Side-chain requirements of a nanobody designed against neutrophil activating peptide 2

The target is a variant of human neutrophil activating peptide 2, a chemokine that attracts neutrophils. Its site comprises an N-terminal helical segment, the cysteine-containing loop that follows, and part of the β-sheet.

Target sequence: DSDLYAELRCLCIKTTSGIHPKNIQSLEVIGKGTHCNQVEVIATLKDGRKICLDPDAPRIKKIVQKKLAGDESAD

Starting nanobody sequence: QVQLVESGGGLVQPGGSLRLSCAASGFTFSSSAMAWFRQAPGKEREGVSWLSADGSTTTYVDSVKDRFTISRHNANNTVYLQMNMLKPEDTAIYYCAAADSDYGVKYESSFAYWGQGTQVTVSS

The predicted pose of the binder on its target:
């Protein structure tokens, strides 16, 4: 009933947990905000596509932790 | 070859209704999210409505919420936009777009295939 404040829609259409980490070029984690009351995890694939990942799936949490902690590099 | 063909546009008075159709071919329609975008003269193209492949998730930009309804009929490879209570500010070219998958973002960049557009004019 309070969704009127979040009328600006979340960015993701639907989410998936079925992704190979080797296909991921980069990840974005977008926290909750006025436009979306859910955390969103968006992968940019090596072919340029953007795919939304389920932030609550244990497999996705591991991939995010690994990519953000292990794959961070200098410019 | 992928084709998206919009139809149903036209001239309508404020408060009127139109139903847009988008016939799709050349890809697996039932596995693709579909969307309608629009571009008014002199404006950037903006998203209007999005629909998941199985029809279970629909989203609308705030300015059309409760007036527009997106739907799909997978047996006919067609997506629709029912537009009610039309206003002059709804005047635009309306484009049908299809994503490569059901899991993309709502930005134009997630939509690989586009129709040529159909003009909707709401006269004052």
């Amino acid at each position: 009933d309070s969704d009127l404040y979040a009328e600006l829609r979340c960015l993701c259409i639907k989410t998936t947990s079925g992704i190979h980490p080797k296909n991921i070029q980069s990840l974005e984690v977008i926290g909750k905000g006025t436009h979306c009351n859910q955390v969103e995890v968006i992968a940019t694939l090596k072919d340029g596509r953007k795919i939304c990942l389920d932030p609550d799936a244990p497999r996705i949490k591991k991939i995010v932790q690994k990519k953000l902690a292990g794959d961070e590099s200098a410019d | 070859q992928v084709q998206l063909v919009e139809s149903g546009g036209g001239l309508v008075q404020p408060g009127g209704s139109l139903r847009l159709s988008c016939a799709a071919s050349g890809f697996t329609f039932s596995s693709s999210a579909m969307a309608w975008f629009r571009q008014a003269p002199g404006k950037e193209r903006e998203g209007v409505s999005w629909l998941s492949a199985d029809g279970s998730t629909t989203t609308y930009v705030d300015s059309v919420k409760d007036r527009f309804t997106i739907s799909r009929h997978n047996a006919n490879n067609t997506v629709y936009l029912q537009m009610n209570m039309l206003k002059p500010e709804d005047t635009a070219i309306y484009y049908c777009a299809a994503a490569d998958s059901d899991y993309g973002v709502k930005y134009e960049s997630s939509f690989a295939y586009w129709g040529q557009g159909t003009q909707v004019t709401v006269s004052s």

Residues are numbered sequentially along each chain, without an antibody numbering scheme. On the target, the loop runs from Arg9 to Lys14, and the strands present hydrophobic Ile42, Leu45, Ile51 and Cys52 alongside basic Arg49 and Lys50. The starting nanobody engages this surface mainly through its third complementarity-determining region (CDR3), with some help from CDR1, CDR2 and the framework.

All structures and binding outcomes here are predictions scored by a computer model, and none is measured. Every substitution is in the nanobody, and each mutant is built on and compared with the baseline, the best design up to that point.

(1) The first mutant is Ala99→Asp + Val105→Tyr + Ser110→Asn, all in CDR3. Ala99 has no stable contact, Val105 lies against target Ile42 and Lys50, and Ser110 grazes Lys50. Predicted binding is greatly improved, and this mutant becomes the baseline. Asp99 forms a salt bridge with target Arg49, Tyr105 extends its reach to Leu11 and Cys52, and Asn110 rests against Arg49 and Lys50 with hydrogen bonds involving the backbone. Nanobody Ser101 and Tyr103 also gain contact with Arg49, while Tyr103 leaves target Lys14 and Thr15 and nanobody Ala33 leaves Ile13. Charge pairing and broader hydrophobic cover plausibly both contribute, but their shares cannot be separated.

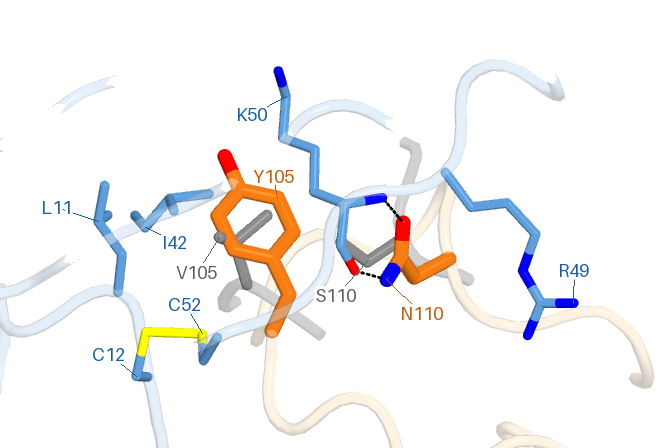
Val105→Tyr and Ser110→Asn with target Leu11, Ile42, Arg49, Lys50 and Cys52, with old side chains in gray, new ones in orange and target residues in blue. The close-ups each come from a single predicted structure, whose polar contacts are dashed; the text counts only contacts that most of the models share.

(2) Tyr103→Asn + Tyr105→Pro replaces two CDR3 aromatics. Tyr103 covers target Leu45, Arg49, Lys50 and Ile51 and pairs its backbone with that of Cys52; Tyr105 covers Leu11, Ile42, Lys50 and Cys52. The combination is computed to be strongly unfavorable, and the model finds no reliable bound arrangement. Losing both rings probably removes much of the buried surface, and proline may distort the loop.

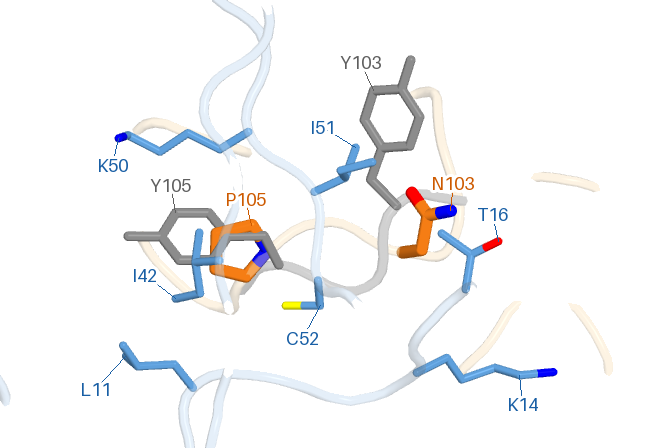
Tyr103→Asn and Tyr105→Pro near target Leu11, Ile42, Lys50, Ile51 and Cys52.

(3) In Tyr105→Thr + Asn110→Ala, the affected residues are the ring spanning target Leu11 and Ile42 and the amide beside Arg49 and Lys50. The mutant is far inferior by the score, and its placement is too uncertain to assign contacts. Threonine presumably covers less of the hydrophobic patch, while alanine offers no side-chain hydrogen bond.

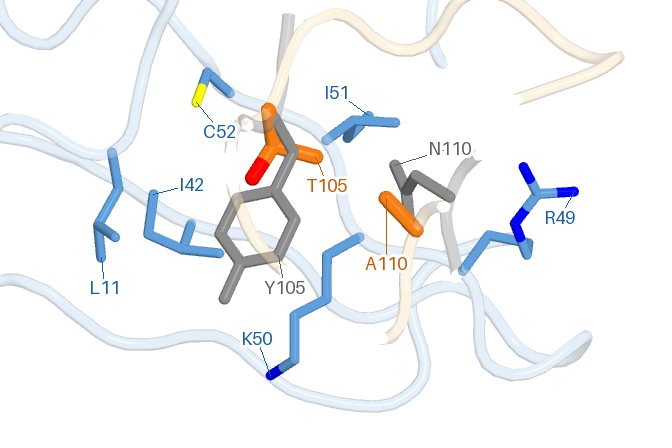
Tyr105→Thr and Asn110→Ala beside target Leu11, Ile42, Arg49 and Lys50.

(4) Ser52→Thr + Asp100→Thr + Tyr103→Glu alters a CDR2 serine that brushes target Ile13 and Lys14, an aspartate salt-bridged to Arg49, and the ring over Leu45 and Ile51. Predicted binding is sharply reduced, with no dependable model of the complex. Glutamate might seem suited to the nearby basic residues, but it probably cannot replace the ring's packing, and a salt bridge is removed at the same time.

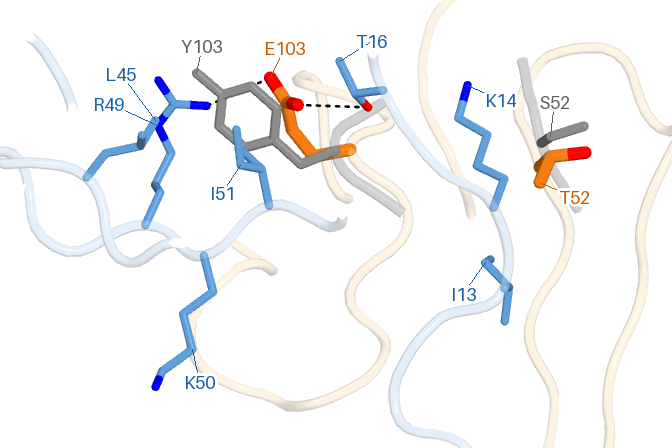
Tyr103→Glu and Ser52→Thr with target Ile13, Lys14, Leu45, Arg49 and Ile51.

(5) The next mutant is Thr57→Val + Tyr105→Ile + Asn110→Gln. Thr57, in CDR2, only skims target Ile13 and Lys14, whereas Tyr105 and Asn110 both lean on Lys50. The result is computed to be highly unfavorable, and no clear binding mode emerges. Isoleucine preserves hydrophobicity and glutamine preserves the amide, so shape and reach may matter beyond chemical class.

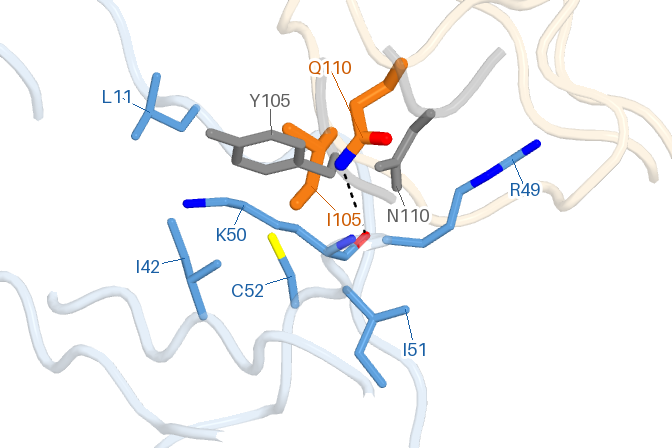
Tyr105→Ile and Asn110→Gln near target Leu11, Ile42, Arg49 and Lys50.

(6) Tyr105→Trp + Lys106→Phe changes neighbors that both contact target Leu11. Lys106 also touches Ile13, hydrogen-bonds to the backbone of Cys10 and pairs its own backbone with Leu11. By the score the mutant is much inferior, and the model cannot place it with confidence. The larger rings may crowd the target loop, although either substitution could be responsible.

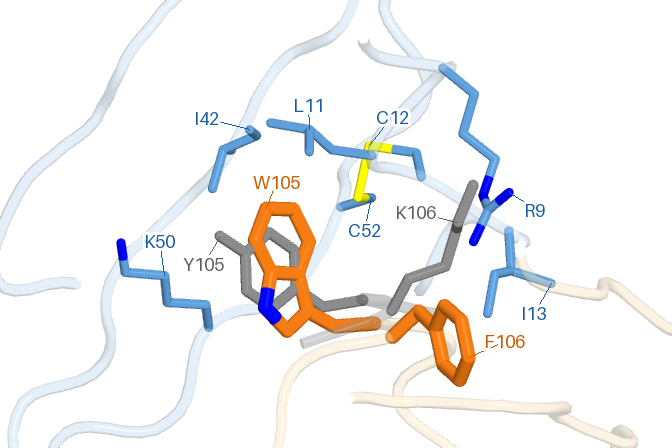
Tyr105→Trp and Lys106→Phe with target Arg9, Leu11, Ile13 and Ile42.

(7) Lys106→Ser changes only the lysine lying along target Cys10, Leu11 and Ile13. Predicted binding is improved, and the substitution joins the baseline. Ser106 retains the backbone pairing with Leu11 and the Ile13 contact, and exchanges the Cys10 bond for hydrogen bonds to Arg9 and the Leu11 backbone. Nanobody Trp50 now meets Arg9. A short hydroxyl seems well matched to this exposed backbone, and removing a positive charge near Arg9 may also help.

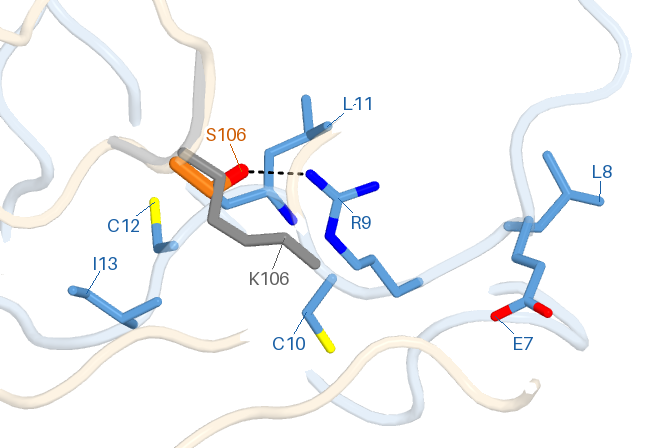
Lys106→Ser alongside target Arg9, Cys10, Leu11 and Ile13.

(8) Tyr103→His + Ser106→Trp replaces the ring over target Leu45 and Arg49 to Ile51, together with the serine bonded to Arg9 and Leu11. This pair is computed to be very unfavorable, leaving the binding geometry unresolved. Histidine is smaller and more polar than tyrosine, and tryptophan is unlikely to reproduce the serine's close hydrogen bonding.

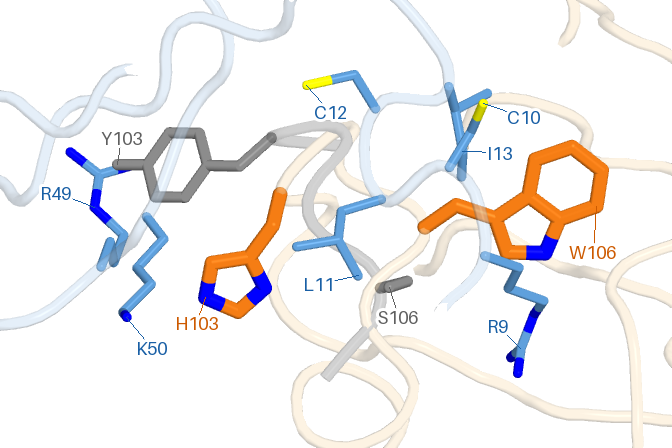
Tyr103→His and Ser106→Trp near target Arg9, Leu11, Ile13, Arg49 and Lys50.

(9) Ser52→Asp + Tyr105→Leu + Asn110→Ala involves residues touching target Lys14, the Leu11 and Ile42 patch, and Arg49 and Lys50, respectively. Predicted binding is greatly reduced, and no trustworthy complex is obtained. Leucine may fill the patch less well than a flat ring, but the accompanying substitutions prevent a firm attribution.

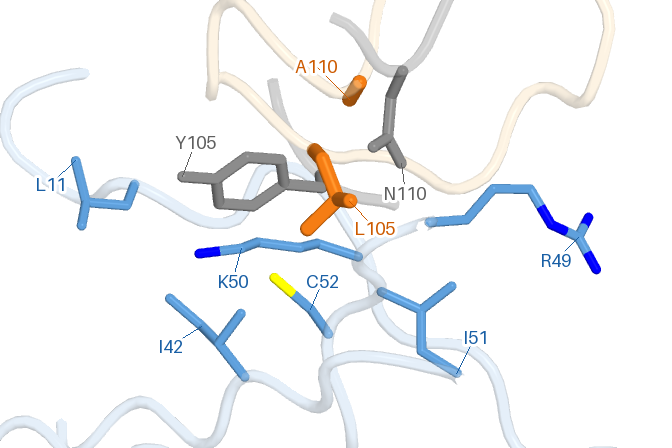
Tyr105→Leu and Asn110→Ala with target Leu11, Ile42, Arg49 and Lys50.

(10) In Thr59→Pro + Asp99→Tyr + Asp102→Trp, the original Thr59 lightly touches target Ile13, Asp99 is by now only marginally in contact with Arg49, and Asp102 forms a salt bridge with Lys14. The mutant is markedly inferior by the score and has no settled position on the target. Removing acids that face basic residues probably costs charge complementarity, and proline could disturb CDR2.

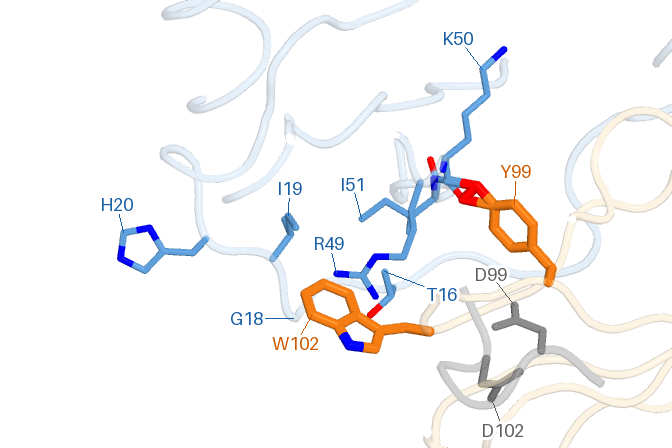
Asp99→Tyr and Asp102→Trp near target Thr16, His20, Arg49 and Lys50.

(11) Gly104→Asn + Tyr105→Val + Asn110→Asp modifies a glycine whose backbone pairs with target Ile13, along with the two residues flanking Lys50. The set is computed to be strongly unfavorable, and its contacts cannot be read reliably. Restoring the starting valine presumably surrenders the extra reach of tyrosine, and a side chain at 104 may hinder close backbone approach.

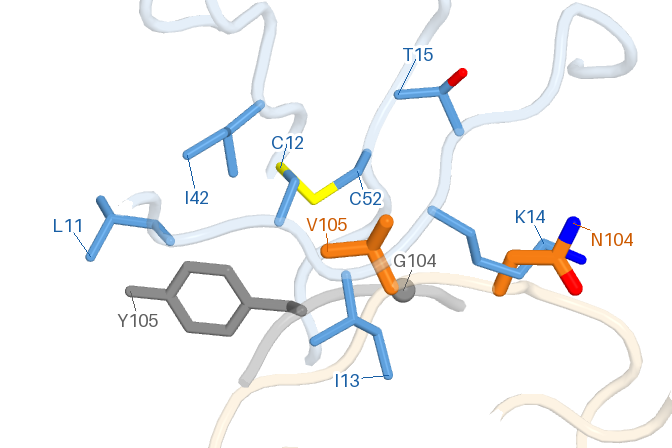
Tyr105→Val and Gly104→Asn, laid onto the baseline's pose, with target Leu11, Ile13, Ile42 and Cys52.

(12) Tyr103→Leu + Gly104→Asp + Ser106→Val changes residues whose backbones pair with target Cys52, Ile13 and Leu11, respectively. Predicted binding is severely reduced, without a credible docking geometry. All three replacements can in principle make the same backbone bonds, which suggests that the side chains help hold the loop in position.

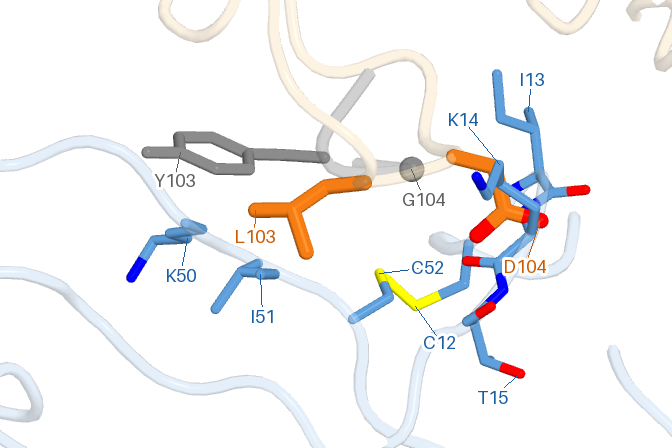
Tyr103→Leu and Gly104→Asp, laid onto the baseline's pose, with target Ile13, Lys14, Ile51 and Cys52.

(13) Asp102→Leu + Tyr103→Asp effectively shifts an acid one place along CDR3. Asp102 pairs with target Lys14, and Tyr103 covers Leu45 and Ile51. The score rates the mutant far inferior, and its orientation is uncertain. Net charge is unchanged, so the likely problem is placement: leucine cannot form the salt bridge, and aspartate suits a partly hydrophobic surface poorly.

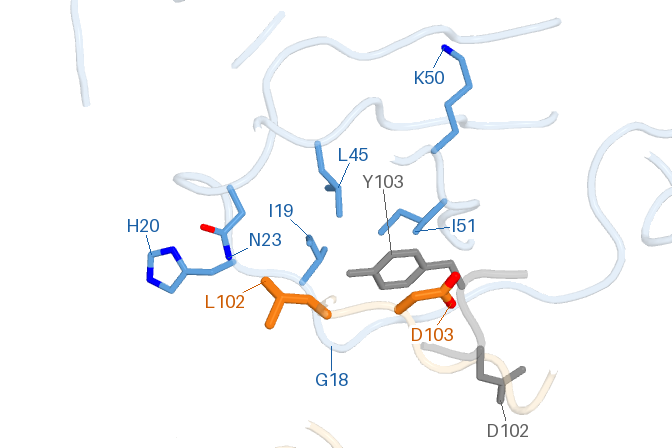
Tyr103→Asp and Asp102→Leu near target His20, Leu45, Lys50 and Ile51.

(14) Tyr107→Pro + Ser109→Gly replaces a tyrosine resting on target Leu11 and a serine with no persistent contact. The change is computed to be highly unfavorable. Pro107 still touches Leu11, Gly109 stays clear of the target, and nanobody Asn110 loses its packing against Arg49. These small differences hardly explain so large a drop; altered loop conformation or flexibility is a possibility.

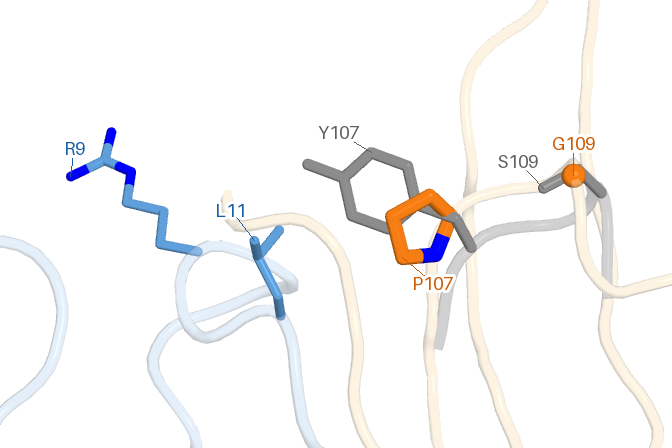
Tyr107→Pro and Ser109→Gly with target Arg9 and Leu11.

(15) Tyr103→Phe + Tyr105→Gly + Ser106→Ile alters both rings lying on the target's strands and the serine bonded to Arg9 and Leu11. Predicted binding is much reduced, and no convincing interface forms in the model. Glycine at 105 and isoleucine at 106 are drastic enough that the result says little about whether Tyr103 needs its hydroxyl.

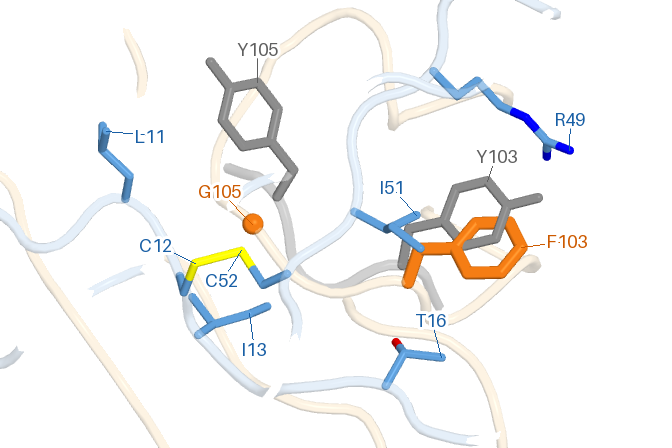
Tyr103→Phe and Tyr105→Gly near target Leu11, Arg49, Ile51 and Cys52.

(16) Ser52→Asp, now on its own, replaces the CDR2 serine that contacts target Lys14. The mutant is inferior by the score. Asp52 still touches Lys14 but forms no salt bridge, so it may pay to shed water without a compensating charge pair. This substitution may therefore have contributed to the larger decline in mutant 9.

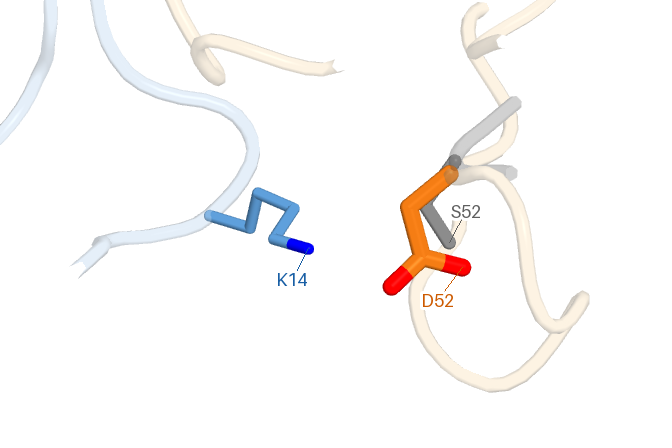
Ser52→Asp beside target Lys14.

(17) Gly104→Pro + Ser106→Arg + Asn110→Gly changes residues hydrogen-bonded to target Ile13, to Arg9 and Leu11, and to Lys50, respectively. The combination is computed to be very unfavorable, and the complex is poorly defined. Proline lacks a backbone NH and may disrupt the pairing with Ile13, while arginine restores positive charge near Arg9.

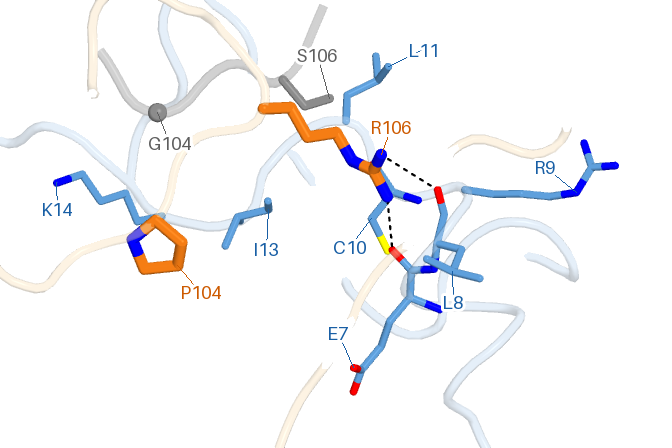
Ser106→Arg and Gly104→Pro with target Arg9, Cys10, Leu11 and Ile13.

(18) Ser101→Lys + Tyr107→Arg replaces a serine hydrogen-bonded to target Arg49 and the tyrosine against Leu11. Predicted binding is improved, and both substitutions are retained. Lys101 lies against Arg49, Arg107 keeps the Leu11 contact, and nanobody Asn110 regains a backbone hydrogen bond to Arg49. The aliphatic stems of these side chains may provide the packing, but the contacts do not fully explain a gain from adding positive charge near basic residues.

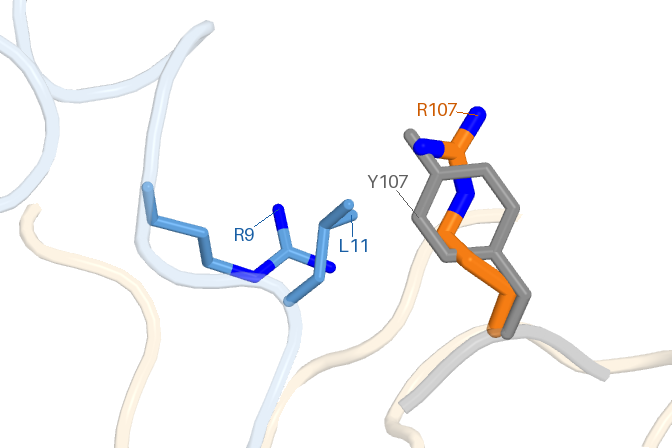
Tyr107→Arg with target Arg9 and Leu11.

Mutant 18 is the best design overall, carrying Ala99→Asp + Ser101→Lys + Val105→Tyr + Lys106→Ser + Tyr107→Arg + Ser110→Asn. Its predicted binding is greatly improved over the start, although the modelled interface is only moderately confident.

Final nanobody sequence: QVQLVESGGGLVQPGGSLRLSCAASGFTFSSSAMAWFRQAPGKEREGVSWLSADGSTTTYVDSVKDRFTISRHNANNTVYLQMNMLKPEDTAIYYCAADDKDYGYSRESNFAYWGQGTQVTVSS

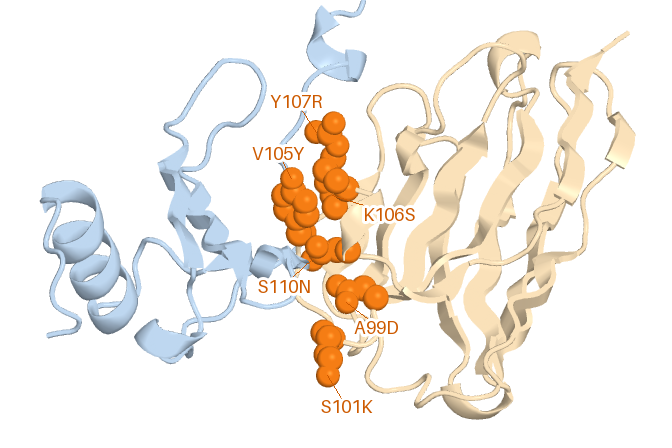
The whole final complex, with the target in pale blue, the nanobody in pale orange and side chains that differ from the start as orange spheres.

The predictions favor an interface carried by nanobody positions 103 to 106, whose backbone pairs with target Cys52, Ile13 and Leu11. They favor tyrosine at 103 over Leu45 and Ile51, glycine at 104, tyrosine at 105 across Leu11 and Ile42, and a small hydroxyl at 106. Around this core, Asp99 and Asp100 pair with target Arg49, Asp102 pairs with Lys14, and Asn110 bonds to the strand at Arg49 and Lys50. From CDR2, Trp50, Thr57 and Thr59 cover target Ile13. Long basic side chains are accommodated at 101 and 107 when introduced together.

The same predictions argue against replacing either core tyrosine, adding a side chain at 104, placing hydrophobic or basic residues at 106, removing the CDR3 acids, or introducing proline into the contacting loops. Nor does a nearby target lysine guarantee that an added acid helps, as position 52 shows. Only Lys106→Ser and Ser52→Asp are tested singly, so the other preferences remain inferences from combined substitutions.